# Tuning an antibody against arsenate reductase

The surface of arsenate reductase covered by this antibody spans a helix near the start of the chain, another near its end, and the loops beside them. It is rich in charge, with lysines, arginines and glutamates scattered among prolines and leucines.

Target sequence: MTDLTLYHNPRCSKSRGALELLQAQGLTPIVVRYLETPLDAAQLKALLGKLQISARQLLRTGEEEYKTLNLVDESLSETQLIAAIATHPKLMERPILETADKAVIGRPPEKILEILP

Starting antibody variable domains: VH: QVQLVQSGAEVKKPGASVKVSCKASGYTFTLHPMHWVRQAPGQGLEWMGYIIPKYNDAEYNQKFKDRVTMTRDTSTSTVYMELSSLRSEDTAVYYCARVNLKQMGFAYWGQGTLVTVSS VL: DVVMTQSPLSLPVTLGQPASISCRSSQSLVNLNGDNMLHWFQQRPGQSPRRLIYKASNRDSGVPDRFSGSGSGTDFTLKISRVEAEDVGVYYCSQDYTEPTTFGGGTKVEIK

Here is the predicted structure of the unmutated complex.
């Protein structure tokens, strides 16, 4: 049995679509509602390492907080961006499927299947 | 077998809108996102976005975000792509396409719909 | 956006001779499972694209074995070992490693 974690927003159709695709494959991930249980900076750094992307690539640029925190500013450091996401979890792109050593953003939802054996 | 059958060719004037349909069969319609790709005459392929049919929810390439709307009708297993404020450079063949979940990439394509925008 | 660059743009080939088409991406297309998220398509005149090769080197069902794909990371090649008349058309590479999905500009294969 492969341990799978899905970072999930039940109000997001792509996040629901990803869960349905996993269930259609016979898989039952641990579902983390990251808006209710936000990741801290250390957890975000670990997740970004599994995703192999920058914090800027994890940002939802359409969120109000992106504008109010002026996150378009390209001089902001990786650490500053991670802190922004930790404080404002709506900024985190979703869904994200995570295994012990890998992670992937499910956009489109079928991409979550890329890291499965 | 997966089949994607599109609506027929259309001729439009600049400023109008066009709505292209893609009827799907041979698979669980609501489970799989449907993508749209266009090809201007003599040009390459350009991804426009996708719709998640179960939720009638779409993601668009930023280039088209203000002018494209994707919808569907689950009772007929049909998706629609509507492009508004047409310009001559929107003259293209519009394809619906679907990913193969195991292999990835666009394994299934509609036959294409020619949309001609001319004054 | 990932830029996909194909060469040559036009490839006239004598029947029975080999053809080679190059595709280069602006960043690595290798995902965390080690798969190259690069696919090859053939578009015959007047037809829809047809996937030939998925994940850089896997031949689709029904595709003749004279077609092969190779490469990894940023540099990829589609080869036709012996070009036949039915191989005329435009060939595209594409990546779905990251959104938006992008395509190469195409390579037109013609019989000279």
């Amino acid at each position: 049995m492969t341990d799978l974690t899905l970072y999930h927003n039940p109000r997001c159709s792509k996040s629901r679509g990803a869960l349905e695709l996993l269930q259609a494959q016979g898989l039952t991930p641990i579902v983390v509602r990251y808006l209710e249980t936000p990741l801290d900076a250390a957890q975000l750094k670990a997740l970004l390492g599994k995703l192999q992307i920058s914090a800027r690539q994890l940002l939802r640029t359409g969120e109000e907080e992106y504008k109010t925190l002026n996150l378009v500013d390209e001089s902001l450091s990786e650490t500053q961006l991670i802190a922004a996401i930790a404080t404002h979890p709506k900024l985190m792109e979703r869904p994200i499927l995570e295994t012990a050593d890998k992670a992937v953003i499910g956009r489109p939802p079928e991409k979550i299947l890329e890291i499965l054996p | 077998q997966v089949q994607l059958v599109q609506s027929g060719a259309e001729v439009k004037k600049p400023g109008a809108s066009v709505k292209v349909s893609c009827k799907a069969s041979g698979y669980t319609f609501t489970l799989h996102p449907m993508h749209w790709v266009r090809q201007a005459p003599g040009q390459g392929l350009e991804w426009m976005g996708y719709i998640i049919p179960k939720y009638n929810d779409a993601e668009y390439n930023q280039k088209f975000k203000d002018r494209v709307t994707m919808t569907r009708d689950t009772s007929t297993s049909t998706v629609y792509m509507e492009l508004s404020s047409l310009r001559s450079e929107d003259t293209a063949v519009y394809y619906c396409a679907r990913v193969n979940l195991k292999q990835m990439g666009f394994a299934y394509w509609g036959q294409g719909t020619l949309v001609t925008v001319s004054s | 956006d990932v830029v996909m660059t194909q060469s040559p743009l036009s490839l006239p080939v004598t029947l029975g001779q080999p053809a080679s088409i190059s595709c280069r991406s602006s960043q690595s297309l290798v995902n965390l499972n080690g798969d190259n998220m690069l696919h090859w398509f053939q578009q015959r005149p007047g037809q829809s694209p047809r996937r030939l090769i998925y994940k850089a080197s896997n031949r689709d069902s029904g595709v003749p074995d004279r077609f092969s794909g190779s490469g990894s990371g940023t540099d990829f090649t589609l080869k036709i070992s012996r070009v036949e008349a039915e191989d005329v058309g435009v060939y595209y590479c594409s990546q779905d490693y990251t959104e938006p999905t992008t395509f190469g500009g195409g390579t037109k294969v013609e019989i000279k």

The structures and binding effects described here all came from computation, and none was measured in a laboratory. H: marks the antibody's heavy chain and L: its light chain, while unprefixed residues belong to the target. Numbering is sequential along each chain. Each trial modified the reference, meaning the best design up to that point, and was compared with it.

## Trial 1: L:Asn33 to Leu

L:Asn33, in the first light-chain binding loop (CDR-L1), became Leu. The asparagine had hydrogen-bonded to Lys102 and to the backbone of Glu114 and Leu116, while resting against Ile115.

Predicted affinity for this variant went down sharply, and no reliable bound structure emerged. Leucine is about the size of asparagine but its side chain cannot form hydrogen bonds, so it probably left those polar groups without a partner.

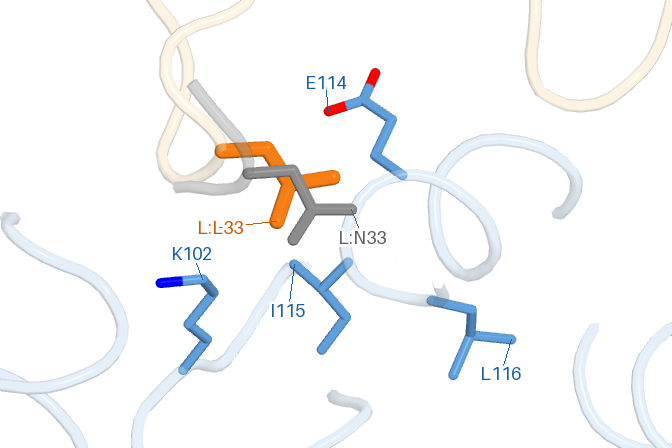
L:Asn33 to Leu near Lys102, Glu114, Ile115 and Leu116, with the old side chain in gray, the new one in orange and target residues in blue. Throughout, dashed lines are the polar contacts of just the one model drawn; the description keeps to bonds found in a majority of the models.

## Trial 2: H:Ile52 to Ser and H:Glu59 to Trp

Two CDR-H2 residues changed: H:Ile52 to Ser and H:Glu59 to Trp. The isoleucine had lain against Lys14 and Pro109, and the glutamate had formed salt bridges with Lys14 and Arg107.

With this pair on the binder, modelled binding fell far below the reference, and the antibody could not be placed with confidence. Serine offers little nonpolar surface, and tryptophan put a bulky neutral ring where an acid had met positive charges. Either could have been responsible.

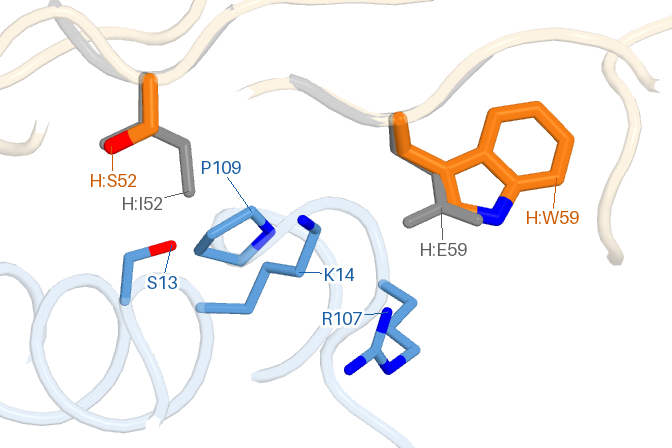
H:Ile52 to Ser and H:Glu59 to Trp, overlaid on the reference pose, with Ser13, Lys14, Arg107 and Pro109.

## Trial 3: H:Lys54 to Phe

H:Lys54, also in CDR-H2, became Phe. The lysine had leaned on Glu20 and formed a salt bridge with it.

As a result, computed affinity decreased steeply, leaving no trustworthy model of the complex. An aromatic ring cannot balance a carboxylate's charge, which suggests that the ion pair mattered more than simple contact with this helix.

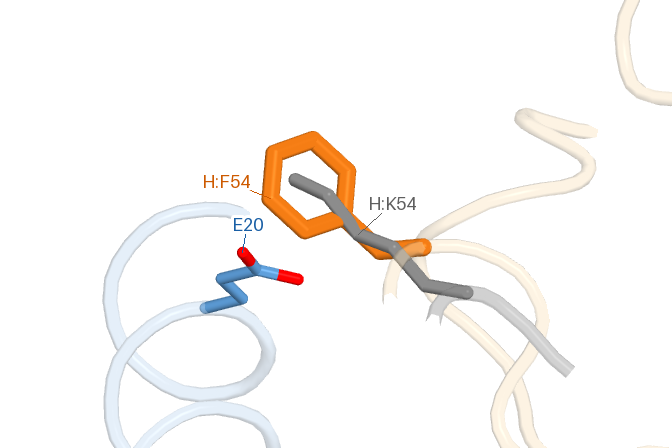
H:Lys54 to Phe beside Glu20.

## Trial 4: H:Leu31 to Ala and H:Tyr50 to Phe

This trial changed H:Leu31 to Ala in CDR-H1 and H:Tyr50 to Phe in CDR-H2. The leucine had touched Leu21 and Ala24, and the tyrosine had sat against Lys14, Pro108 and Pro109.

The variant's affinity was estimated to be much lower than the reference's, and its binding position was uncertain. Alanine may have been too short to reach the helix, while phenylalanine kept the ring but lacked the hydroxyl. The cost could not be divided between them.

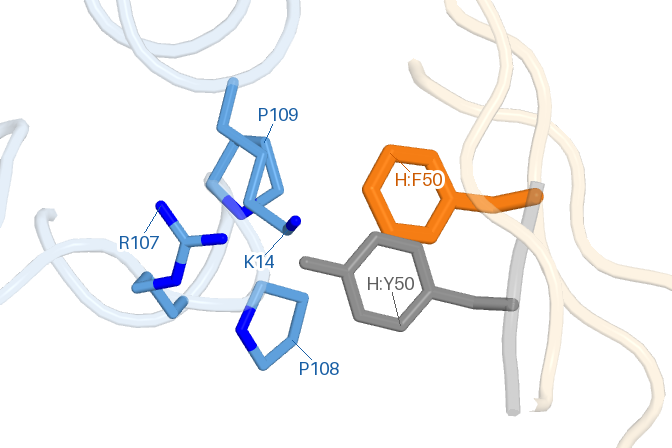
H:Tyr50 to Phe with Lys14, Arg107, Pro108 and Pro109.

## Trial 5: L:Pro100 to His

L:Pro100, in CDR-L3, became His. The proline had made no consistent contact with the target.

Against the reference, predicted binding was stronger, and this variant became the new reference. The histidine made no lasting contact either, but its neighbor L:Glu99 gained a salt bridge with Arg107, while H:His35 lost its packing against Pro108. Proline restricts the backbone, so replacing it may have let the loop bring its acid to the arginine.

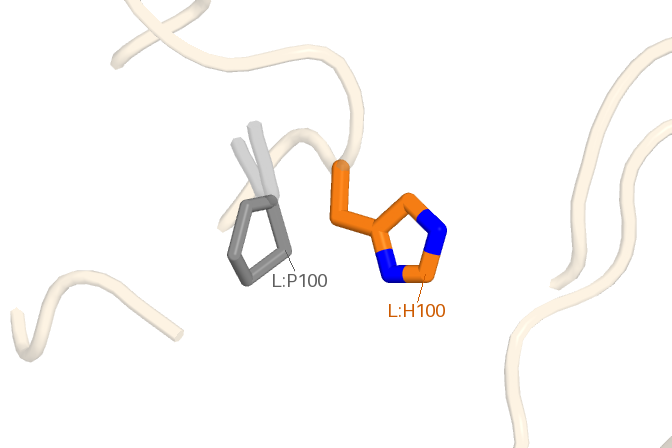
L:Pro100 to His, with no target residue near enough to be drawn.

## Trial 6: H:Tyr50 to Ile and H:Glu59 to Gln

The changes were H:Tyr50 to Ile and H:Glu59 to Gln. The tyrosine had covered Lys14, Pro108 and Pro109, and the glutamate had paired with Lys14 and Arg107.

Adding these changes was expected to make binding much weaker, and no dependable pose was found. Isoleucine lacks the flat face that suits proline rings, and glutamine keeps glutamate's shape without its charge. Both losses were plausible causes, but neither was tested alone.

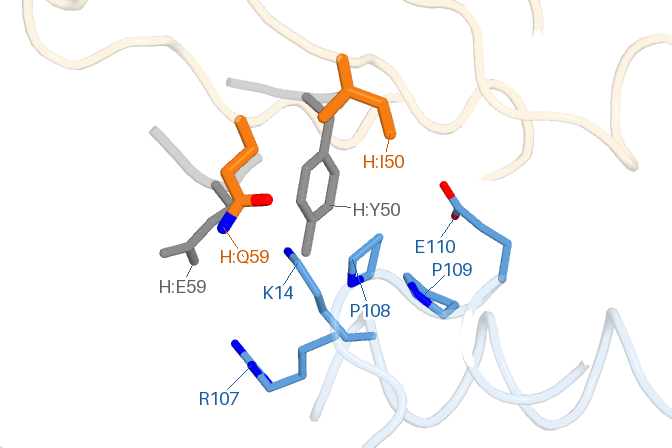
H:Tyr50 to Ile and H:Glu59 to Gln among Lys14, Arg107, Pro108, Pro109 and Glu110.

## Trial 7: H:Leu101 to Gln and L:Asn33 to Phe

H:Leu101 in CDR-H3 became Gln, and L:Asn33 became Phe. The leucine had nestled among Leu21, Glu110 and Leu113, while the asparagine had hydrogen-bonded to Lys102 and the backbone near the target's C-terminus.

Predicted affinity dropped a long way, without a credible bound arrangement. The pair put a polar group against leucines and a nonpolar ring among hydrogen-bonding partners. The second mismatch echoed trial 1, so the glutamine's own effect remained unknown.

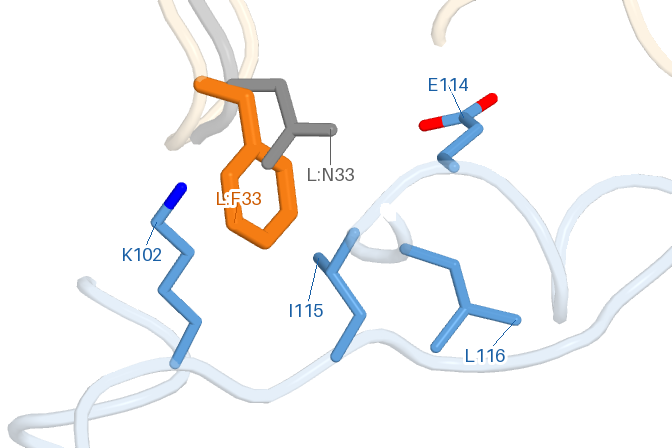
L:Asn33 to Phe, overlaid on the reference pose, with Lys102, Glu114, Ile115 and Leu116.

## Trial 8: H:Leu31 to Val and L:Asp96 to His

This variant combined H:Leu31 to Val with L:Asp96 to His in CDR-L3. In the reference, the leucine touched Glu20, Leu21 and Ala24, and the aspartate's backbone hydrogen-bonded to Lys111.

With these changes, modelled binding was down relative to the reference. Valine reached only Leu21, and histidine merely grazed Lys111 and Glu114. Elsewhere, H:His35 regained Pro108 and H:Met104 lost contact with Glu110. Shorter reach on the helix and the lost bond to Lys111 may each have contributed.

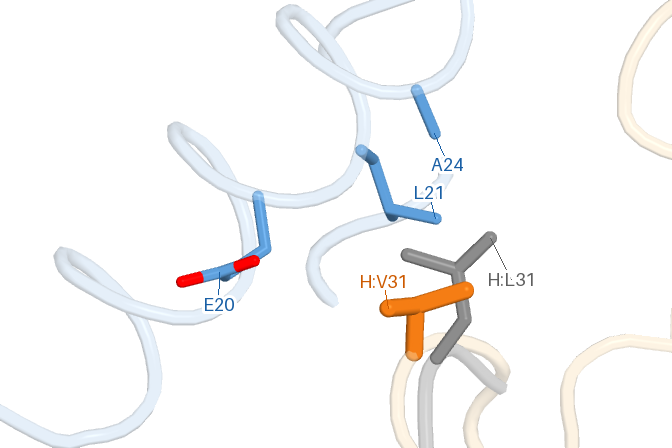
H:Leu31 to Val facing Glu20, Leu21 and Ala24.

## Trial 9: H:Ala58 to Leu

H:Ala58, in CDR-H2, became Leu. In the reference, the alanine only brushed Lys14.

Computed affinity decreased greatly, and the complex could not be modelled reliably. So faint a contact did not explain the result. The larger side chain may have disturbed the loop that held H:Asp57 and H:Glu59 against the target.

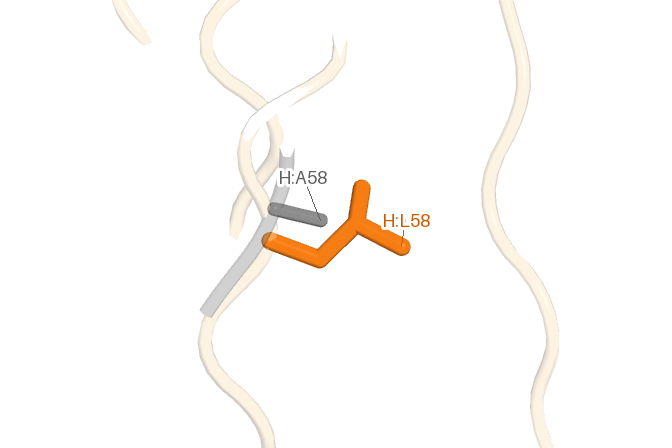
H:Ala58 to Leu, with no target residue within drawing range.

## Trial 10: H:Leu31 to Asn

H:Leu31 became Asn. The leucine had rested on the helix face formed by Glu20, Leu21 and Ala24.

This variant's affinity was estimated to be far below the reference's, with no convincing pose. Asparagine has similar size but is polar, so the patch around Leu21 and Ala24 apparently needed a nonpolar partner.

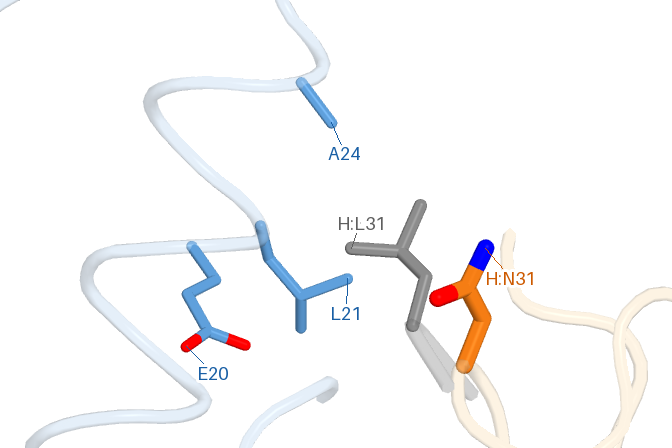
H:Leu31 to Asn alongside Glu20, Leu21 and Ala24.

## Trial 11: H:Val99 to Thr and L:Leu32 to Ser

H:Val99 in CDR-H3 became Thr, and L:Leu32 in CDR-L1 became Ser. The valine had pressed against Glu110. The leucine had touched Leu51, Gln52 and Lys102, and its backbone had hydrogen-bonded to Lys102.

Compared with the reference, the pair was predicted to bind more strongly, and both changes were carried forward. Threonine added a hydrogen bond to Glu110. Serine hydrogen-bonded to the backbone of Lys50 and Ala103 and sat against Lys102 and Ala103.

Other contacts shifted too. H:Lys102 reached Leu113 and the backbone of Pro117, H:Pro33 traded Pro109 for Pro108, and H:Leu31 lost Glu20 and Ala24. This trial alone could not show which change had helped.

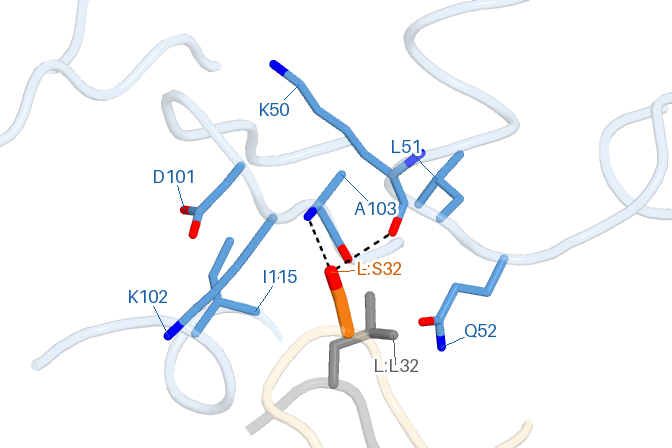
L:Leu32 to Ser among Lys50, Leu51, Gln52, Lys102 and Ala103.

## Trial 12: L:Met37 to Arg

L:Met37, in CDR-L1, became Arg. The methionine had lain against Glu114.

The arginine was expected to weaken binding substantially. It formed a salt bridge with Glu114 but also brought its positive charge close to Lys111. H:Met104 lost Glu110, and the backbones of L:Val30 and L:Asn31 lost their hydrogen bonds to Gln52. Repulsion and the disturbed contacts probably outweighed the new ion pair.

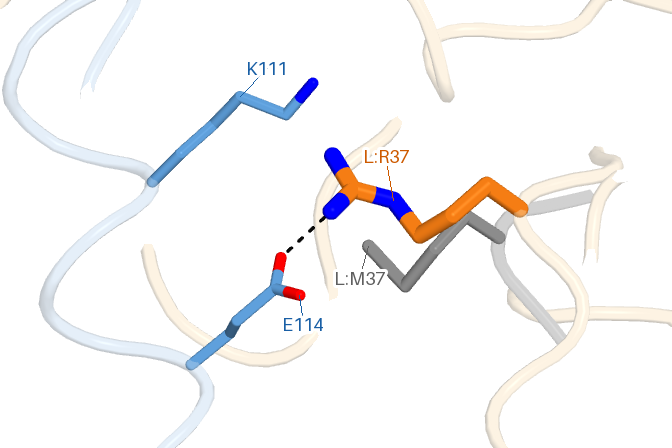
L:Met37 to Arg near Lys111 and Glu114.

## Trial 13: L:Ser32 to Tyr

L:Ser32 became Tyr. The serine had been tucked against Lys102 and Ala103, hydrogen-bonding to the backbone of Lys50 and Ala103.

Predicted affinity went down markedly, and no well-defined complex emerged. Tyrosine also has a hydroxyl, but at the far end of a large ring, which probably could not fit where serine had bonded.

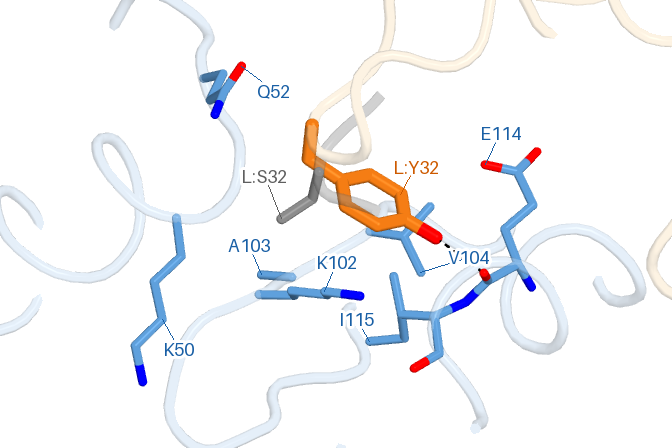
L:Ser32 to Tyr with Lys50, Gln52, Lys102, Ala103 and Ile115.

## Trial 14: L:Asn33 to Ser and L:Glu99 to Asp

Two side chains were shortened: L:Asn33 to Ser and L:Glu99 to Asp. The asparagine had hydrogen-bonded to Lys102, and the glutamate had lain against Arg107 in a salt bridge.

With both on the binder, modelled binding fell below the reference. Aspartate kept the salt bridge, whereas the new serine bonded to the backbone of Glu114 instead of Lys102. L:Val30 lost its backbone bond to Gln52, and L:Ser32 its bond to Lys50. That pointed toward a loosened CDR-L1, although the aspartate could also have contributed.

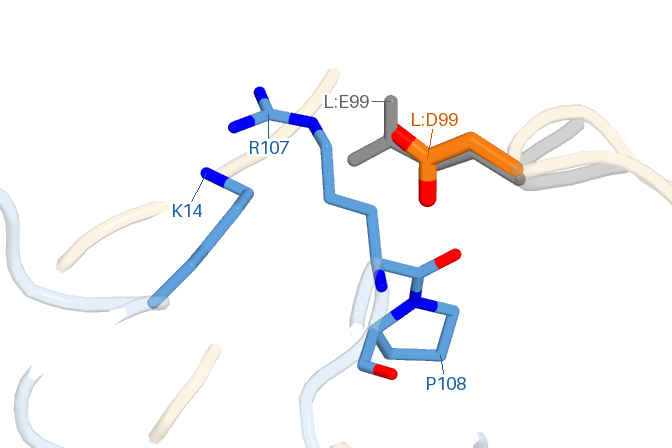
L:Glu99 to Asp near Lys14, Arg107 and Pro108.

## Trial 15: H:Thr99 to Val

H:Thr99 returned to Val, the starting residue. The threonine had both touched and hydrogen-bonded to Glu110.

As a result, computed affinity increased greatly, and this variant became the reference. Valine kept the contact with Glu110 without the hydrogen bond. H:Leu31 recovered Glu20 and Ala24, and H:Pro33 moved from Pro108 back to Pro109. The nonpolar side chain seemed to seat the heavy chain better.

This also untangled trial 11. The variant differed from the trial 5 design only by L:Leu32 to Ser, so the serine had supplied the predicted gain and the threonine had held it back.

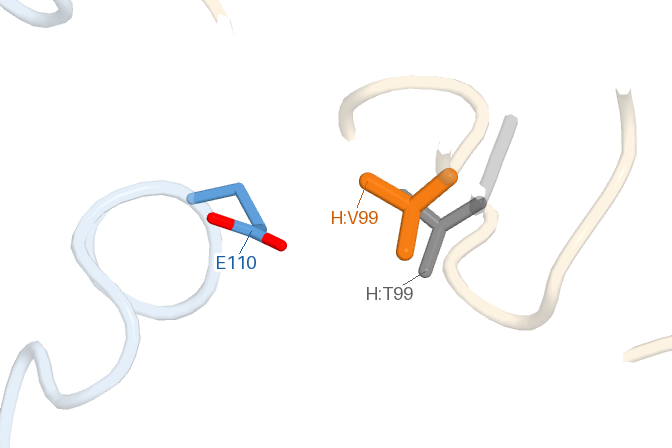
H:Thr99 to Val beside Glu110.

## Trial 16: H:Leu31 to Arg

H:Leu31 became Arg. The leucine had again been touching Glu20, Leu21 and Ala24.

The variant's affinity was estimated to be lower than the reference's. Despite the nearby Glu20, arginine found no stable contact. H:Pro33 lost Pro109, and H:His35 lost Pro108 and its hydrogen bond to Glu110. L:Asn33 gained a bond to the Glu114 backbone, but L:Glu99 drew near the like-charged Glu93. Removing the leucine's nonpolar contact probably unsettled the interface.

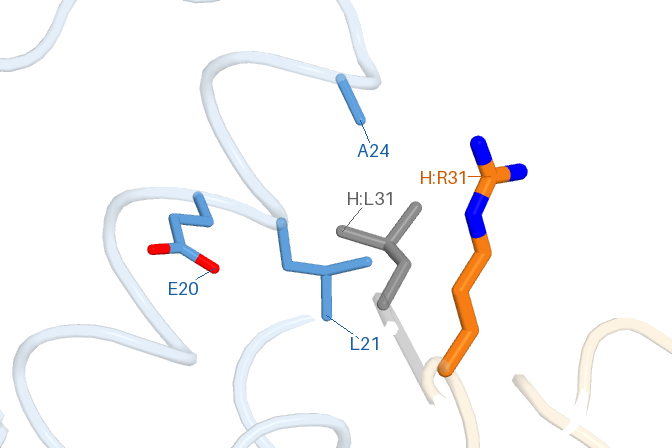
H:Leu31 to Arg near Glu20, Leu21 and Ala24.

## The resulting design

The best design came from trial 15 and differed from the start by L:Leu32 to Ser and L:Pro100 to His. It was predicted to bind far better than the starting antibody, with a confidently modelled interface.

Final sequences: VH: QVQLVQSGAEVKKPGASVKVSCKASGYTFTLHPMHWVRQAPGQGLEWMGYIIPKYNDAEYNQKFKDRVTMTRDTSTSTVYMELSSLRSEDTAVYYCARVNLKQMGFAYWGQGTLVTVSS VL: DVVMTQSPLSLPVTLGQPASISCRSSQSLVNSNGDNMLHWFQQRPGQSPRRLIYKASNRDSGVPDRFSGSGSGTDFTLKISRVEAEDVGVYYCSQDYTEHTTFGGGTKVEIK

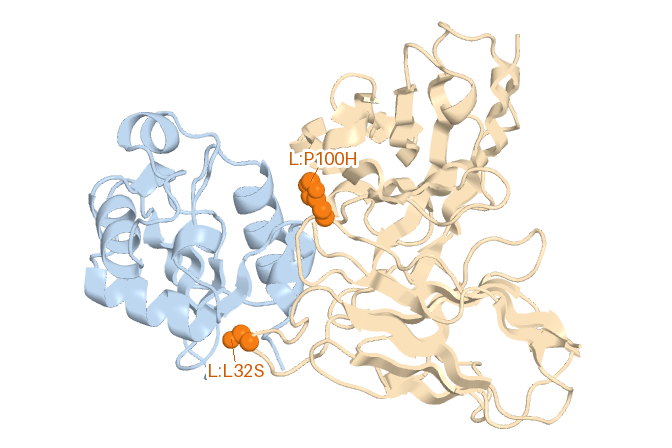
The whole final complex, with the target in pale blue, the antibody in pale orange and the side chains that differ from the start as orange spheres.

## What this target wants from a binder

The predictions favored nonpolar side chains of the right size against the helices: leucine at H:31 for Leu21 and Ala24, and valine over threonine at H:99 beside Glu110. H:Tyr50 and H:Ile52 covered Lys14 and Pro109, and H:Leu101 reached Leu21 and Leu113, though these three were only changed alongside other residues.

They also favored matched charges, with H:Lys54 facing Glu20 and acids at H:59 and L:99 facing the Lys14 and Arg107 patch. The evidence for the acids was less direct. Histidine in place of proline at L:100 appeared to help L:Glu99 reach its partner. Around Lys102 and the nearby exposed backbone, small polar residues fared best: serine at L:32 and asparagine at L:33.

The predictions argued against bulk at H:58 and L:32, nonpolar residues at L:33, polar or charged ones at H:31, and arginine at L:37 near Lys111. An added hydrogen bond or salt bridge was a poor bargain when the surrounding contacts suffered for it.